Replacements in a nanobody directed at a PhnB-like domain-containing protein

The target was a PhnB-like domain-containing protein: MPDLNPYLSFRTDARPALEFYQSVLGGELGISVFGDFPDMVQDPSQQDLVMHGQLNTPDGLVLMASDTPDGMTYEKPQGISVSLSGNTQEVTQQVWDKLSEGATLTMPLDVPPWGGTFGMLVDRFGIAWRLHGDPE

Starting nanobody, numbered sequentially rather than by an antibody scheme: DVQLVESGGGLVQAGGSLGLSCAASGTFKNVFYVGWYRQAPGKQREMVATSSSSGKKYYADSAKGRFTISRDNAKNTVYLQMNSLKPEDTAVYYCNYIEFPNRFDPLDYWGQGTQVTVSS

Co-folded model of the target and the binder:
Amino acid sequence: MPDLNPYLSFRTDARPALEFYQSVLGGELGISVFGDFPDMVQDPSQQDLVMHGQLNTPDGLVLMASDTPDGMTYEKPQGISVSLSGNTQEVTQQVWDKLSEGATLTMPLDVPPWGGTFGMLVDRFGIAWRLHGDPE
Amino acid sequence: DVQLVESGGGLVQAGGSLGLSCAASGTFKNVFYVGWYRQAPGKQREMVATSSSSGKKYYADSAKGRFTISRDNAKNTVYLQMNSLKPEDTAVYYCNYIEFPNRFDPLDYWGQGTQVTVSS
Repeated sequence: MPDLNPYLSFRTDARPALEFYQSVLGGELGISVFGDFPDMVQDPSQQDLVMHGQLNTPDGLVLMASDTPDGMTYEKPQGISVSLSGNTQEVTQQVWDKLSEGATLTMPLDVPPWGGTFGMLVDRFGIAWRLHGDPE
Repeated sequence: DVQLVESGGGLVQAGGSLGLSCAASGTFKNVFYVGWYRQAPGKQREMVATSSSSGKKYYADSAKGRFTISRDNAKNTVYLQMNSLKPEDTAVYYCNYIEFPNRFDPLDYWGQGTQVTVSS
């Protein structure tokens, strides 16, 4: 079956970012580094960069990430956000509270006129999120 | 058309107070947030205070305890009372309304900005 999921690019922060998302969403985190493949990166200081990281949450969500070795262009993501929806308002609040540590809140989580909860933030690693909590 | 008109900016000495107001004209259907943002020279625009449709208020750390946001829904006006002003509060202050007519597409409206200058 085909899958579709976010793949996040970082300059060098993929490991702490994925560990943070694991602390927020739970699940199993697998990381391969460039040093696991000796011919890919010659500079020893880059061998611990994440070549591929994957978080599989208990609810079956998938989040992937990698770092950008020297010699490749890195640009921060723009015009895109990760949307998390389908949770209750209570669970959404719990996820929000954790994601918001060190974040810039672009729209604090609150009850919009049509019910439920909604909020937007940019997390401490520069990833934009929007969270939708279902009406009770 | 929807228009936002800020007033109340000006020059004030450190320790002083200013009250900003933002009158909205036109018809809003589903206002989620109203608020105040500011932008100092060479800096990014930042949130100062917002008030949600649920009645909750949110303040930047730099504004807590000194600034108070309030609304008059009958007049479609939002206010920012700024007390104990400091030179670092010097900025252009912008009024912002966010409509959220459906769960996917927030629509934001901005005023023209009003200058606040705090002298030492």

All structures, and all effects of replacements on binding, were computed rather than measured.

In round 1, Y58W/N102F made predicted binding much weaker. Y58 in CDR2 had lain against target P108 and hydrogen-bonded to target D110, while N102 in CDR3 only grazed target W114. The variant could not be placed reliably. Trading the tyrosine hydroxyl for a bulkier ring may have hurt, but the two replacements were not separated.

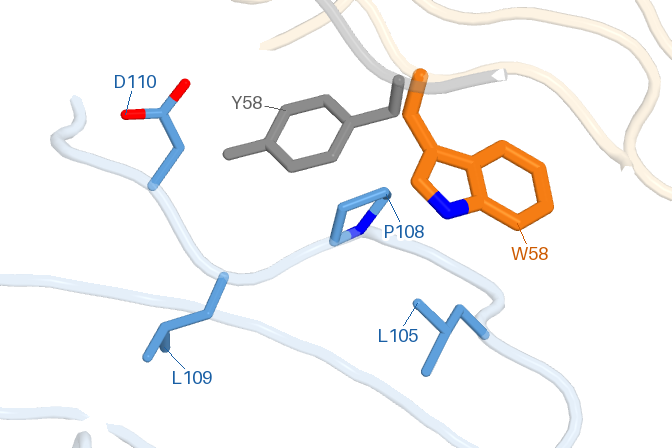
Y58W, with the old side chain gray, the new one orange, and target L105, P108, L109 and D110 blue. Only one of the repeated predictions is pictured each time, with dashes for its possible hydrogen bonds; a bond that most other predictions lack is treated as absent in the text.

Round 2 introduced V31L in CDR1, and computed binding went up, making this variant the incumbent. Leucine, like valine, made only marginal contact with target P113, although neighboring binder N30 now reached target W114. The benefit may have come indirectly, through the shape of the loop.

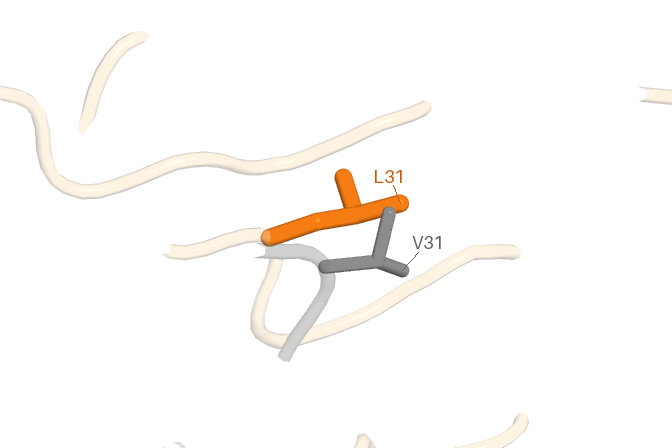
V31L, with no target residue near enough to be drawn.

Y33E, in round 3, was computed to be highly unfavorable. The CDR1 tyrosine had rested on target M107 and P108 and hydrogen-bonded to the latter's backbone, whereas glutamate gave no dependable complex. The replacement probably removed a nonpolar cover while placing negative charge near target D110.

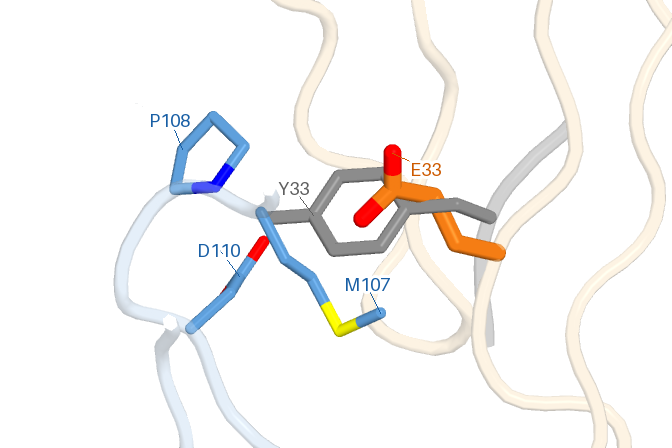
Y33E beside target M107, P108 and D110.

In round 4, Y33E/R103H sent computed binding far below that of the incumbent. R103 in CDR3 had leaned on target W114, and no credible binding mode remained. Since Y33E alone had been enough for such a loss, the effect of histidine could not be judged.

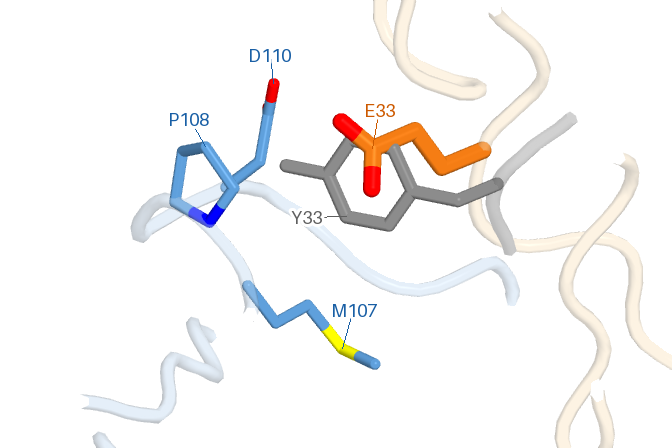
The Y33E replacement of round 4, with target M107, P108 and D110.

Round 5 tested S54L, which the calculation strongly disfavored. This CDR2 serine had hydrogen-bonded to target D110, and the leucine variant found no well-defined position. A larger side chain without a hydroxyl presumably made a poor neighbor for the carboxylate.

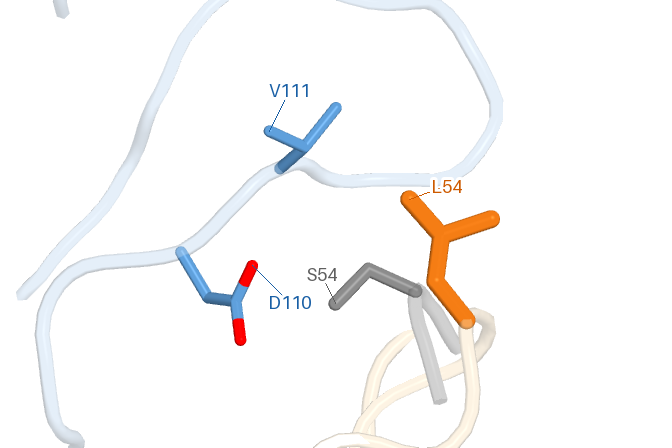
S54L next to target D110 and V111.

With S54T/P106L in round 6, predicted binding was stronger, and both replacements were carried forward. T54 kept the hydrogen bond to target D110 and added contact with target V111, as suits a side chain with both a hydroxyl and a methyl group. In CDR3, L106 retained proline's contact with target M107 and extended to target F118.

Elsewhere, binder F100 exchanged contact with target M107 for P112 and formed a backbone hydrogen bond to target W114, while binder R103 gained a salt bridge to target D134. Binder N30 left target W114, and binder F104 lost its backbone hydrogen bond to target R130. Broader nonpolar packing may explain the gain, though neither replacement could be credited alone.

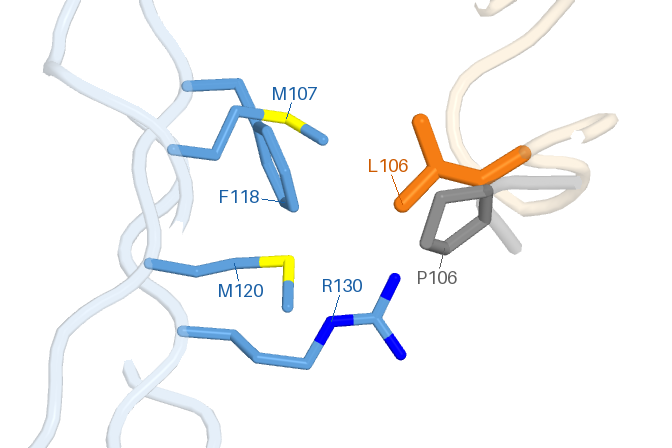
P106L among target M107, F118, M120 and R130.

D108E in round 7 left computed binding essentially unchanged, and the incumbent was kept. Neither acid at this CDR3 position touched the target consistently. New contacts from binder M47 to target P108 and from binder Y58 to target D110 brought no evident benefit.

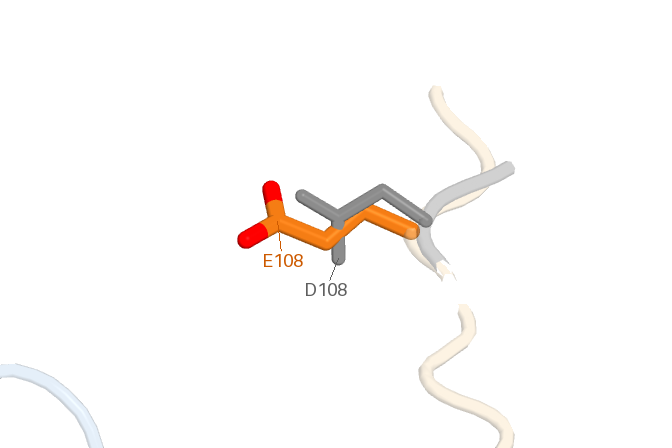
D108E, with no target residue within drawing range.

In round 8, predicted binding was far weaker with S52Y. S52 in CDR2 had sat against target D110 and hydrogen-bonded to it, and the variant yielded no trustworthy structure of the complex. Tyrosine also has a hydroxyl, so its bulk was the likelier problem.

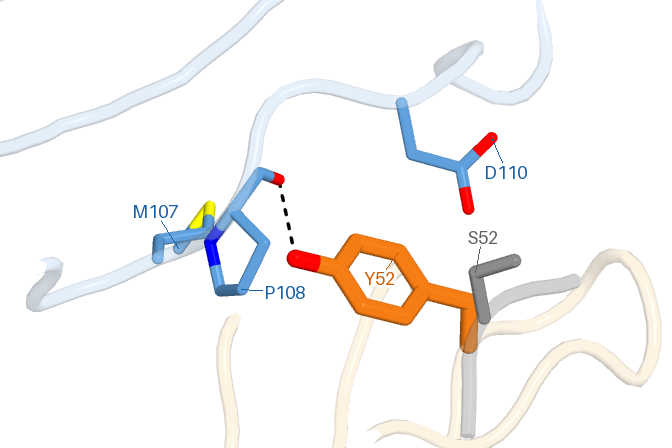
S52Y near target M107, P108 and D110.

Round 9 brought F100W in CDR3, and computed binding dropped sharply. Tryptophan met the same target residues as phenylalanine, P112, P113, W114 and F118, but the backbone hydrogen bond to target W114 disappeared. Binder R103 also lost its salt bridge to target D134, and binder L106 came away from target M107 and F118. The larger ring appeared to displace the loop.

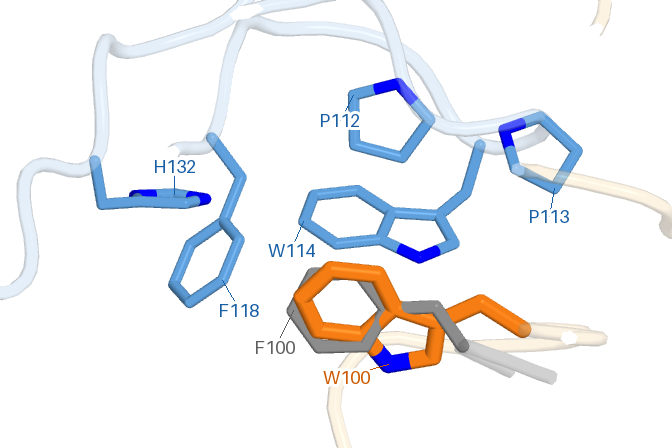
F100W against target P112, P113, W114, F118 and H132.

K56R/I98V, in round 10, was computed to be roughly neutral and was not adopted. In CDR2, K56 had scarcely reached target D110, whereas R56 formed a salt bridge with it. In CDR3, V98 touched target M107 as I98 had. Either both effects were small, or the shorter nonpolar side chain offset the new charge pair.

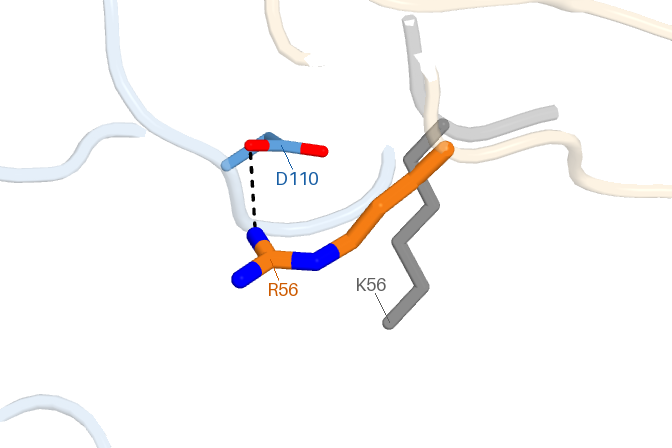
K56R and target D110.

The calculation heavily disfavored N30I in round 11. This CDR1 asparagine only brushed target P113, yet the isoleucine variant could not be positioned with confidence. The contacts did not explain the loss, although a role for asparagine in loop conformation was possible.

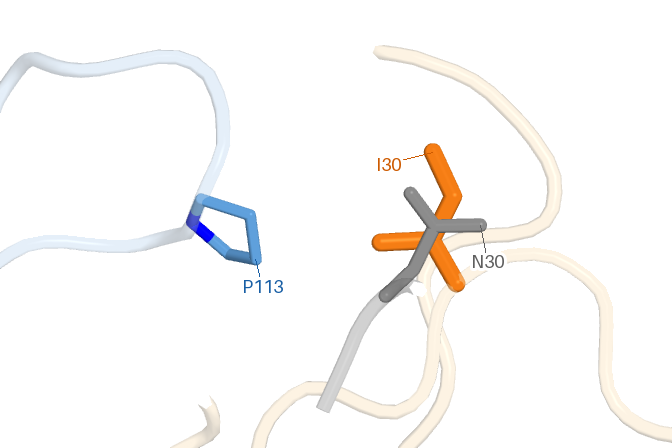
N30I beside target P113.

Round 12 combined F32I/R103V, and predicted binding was much weaker. F32 in CDR1 had spanned target M107, D110, V111, P112, P113 and F118, while binder R103 had lain on target W114 and paired with target D134. No reliable complex emerged. Isoleucine probably could not fill the ring's place, but R103V may have contributed.

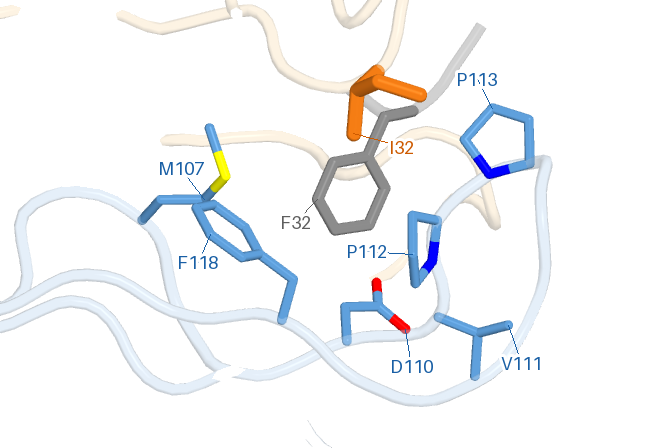
F32I with target M107, D110, V111, P112, P113 and F118.

In round 13, T54S/F100W was computed to be very unfavorable. S54 preserved the hydrogen bond to target D110 but gave up contact with target V111. W100 lost contact with target P113 and the backbone hydrogen bond to target W114, and binder L106 again left target M107 and F118. The resemblance to round 9 suggested that tryptophan was sufficient for the loss.

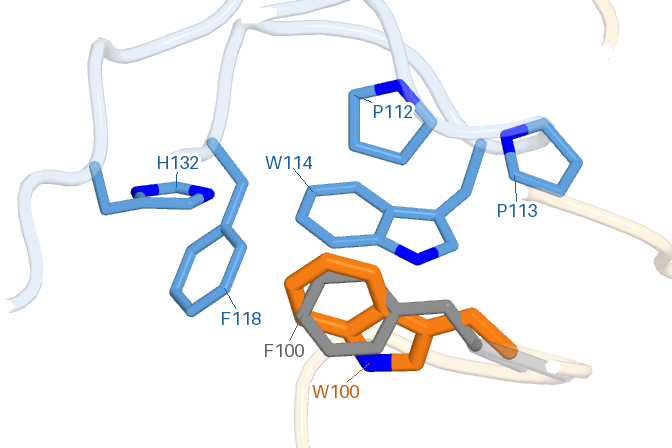
F100W in round 13, with target P112, P113, W114, F118 and H132.

Computed binding fell steeply with F32V/T54Y in round 14. The pair removed the broadly engaged F32 ring and put a bulky residue where T54 had met target D110 and V111, leaving the binding mode uncertain. Given rounds 5 and 12, either replacement could have been responsible.

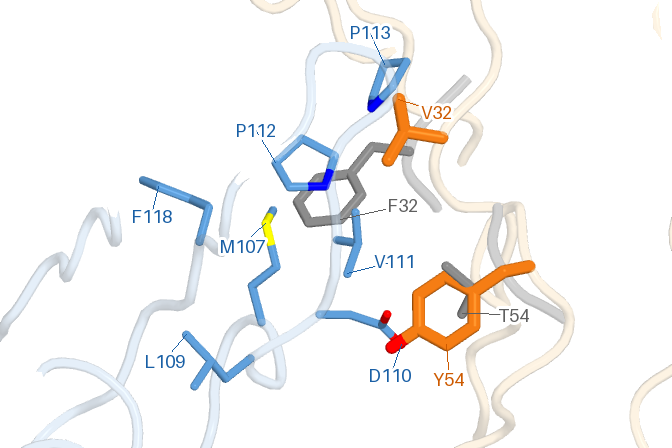
F32V/T54Y laid onto the earlier design's pose, with target M107, L109 through P113, and F118.

Round 15 tested L31I/Y33F/S52A/K56R, which the calculation favored, and this variant became the incumbent. I31, like leucine, only skimmed target P113. F33 lost tyrosine's hydrogen bond to the backbone of target P108, but stayed on target M107 and P108 and added contact with target D110. A52 remained against that aspartate without serine's hydrogen bond, R56 turned a glancing contact with it into a salt bridge, and binder T54 now packed against it too.

The hydroxyls at binder positions 33 and 52 thus seemed dispensable in this combination, suggesting that an aromatic ring and a small size, respectively, mattered more. No replacement was isolated, and K56R had brought no net gain alongside I98V.

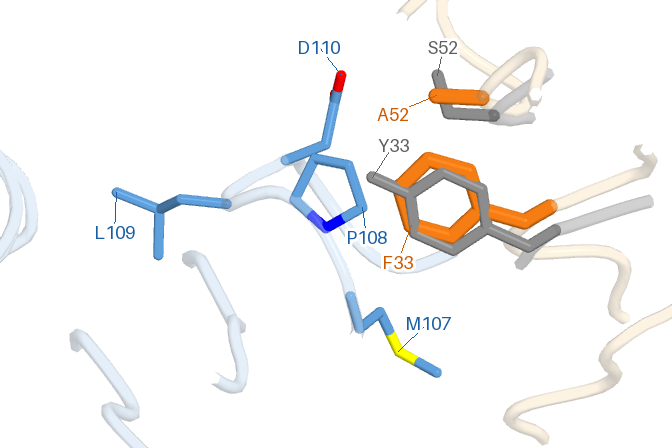
Y33F/S52A with target M107, P108, L109 and D110.

In round 16, F100W on the new incumbent made predicted binding far weaker. Contact with target P113 and the backbone hydrogen bond to target W114 were lost, and a new hydrogen bond from binder Y37 to the backbone of target T106 did not compensate. Every W100 variant lacked the bond to target W114, suggesting that the larger ring kept the binder's backbone from seating properly.

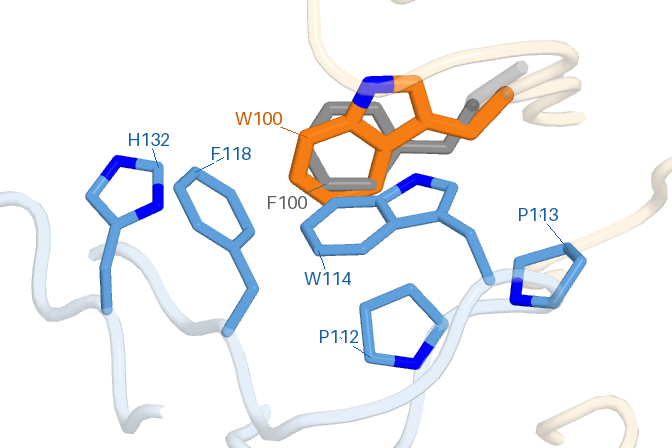
F100W in round 16, with target P112, P113, W114, F118 and H132.

With P101F/R103Q in CDR3 in round 17, computed binding went down. P101 had lightly touched target W114, whereas F101 made no lasting contact; Q103 lay on that tryptophan as arginine had. Binder F104 regained its backbone hydrogen bond to target R130, but binder F100 lost its own to target W114. Removing proline may have loosened the loop, although the lost charge could also have mattered.

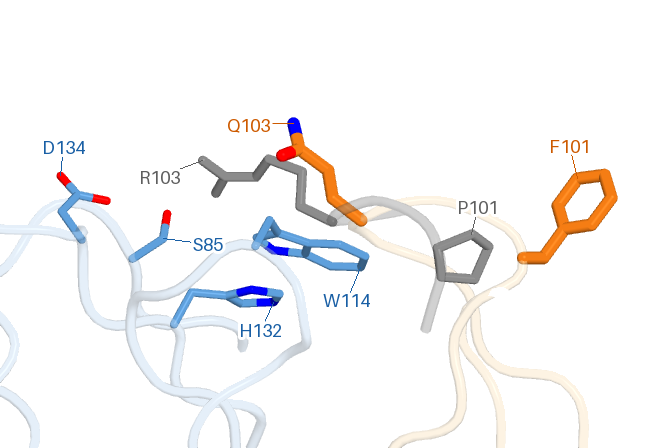
P101F/R103Q near target S85, W114, H132 and D134.

The best design came from round 15 and differed from the start by V31I/Y33F/S52A/S54T/K56R/P106L. Its predicted binding was much stronger than that of the starting nanobody, and its interface was modelled with moderate confidence.

Final sequence: DVQLVESGGGLVQAGGSLGLSCAASGTFKNIFFVGWYRQAPGKQREMVATSASTGRKYYADSAKGRFTISRDNAKNTVYLQMNSLKPEDTAVYYCNYIEFPNRFDLLDYWGQGTQVTVSS

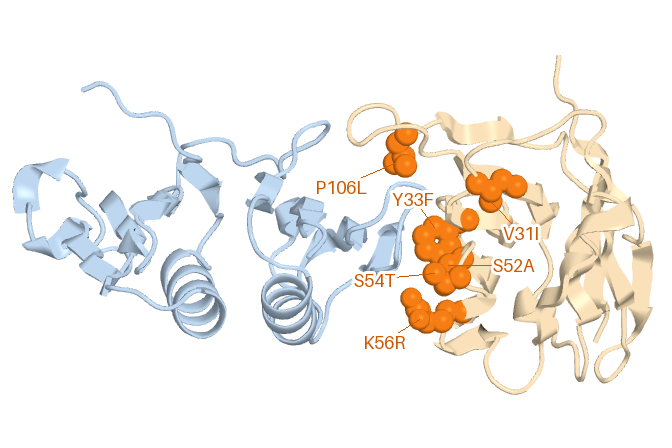
The whole final complex, with the target pale blue, the binder pale orange and side chains that differ from the start as orange spheres.

Overall, the predictions favored a binder that covered the target's largely nonpolar stretch from M107 to W114, together with F118, while giving target D110 polar partners. Aromatic rings at binder positions 32, 33 and 100 carried the packing, supported by aliphatic residues at 98 and 106 on target M107. Around target D110, the preferred binder had a small residue at 52, a small hydroxyl-bearing one at 54, arginine at 56 and tyrosine at 58. Leucine or isoleucine suited peripheral binder position 31, and the backbone hydrogen bond from binder F100 to target W114 appeared worth preserving.

The calculations argued against glutamate at binder position 33, bulky residues at 52 or 54, tryptophan at 100 and isoleucine at 30. Smaller aliphatic residues at 32, tryptophan at 58 and loss of proline at 101 also looked unfavorable, but were tested only alongside other replacements.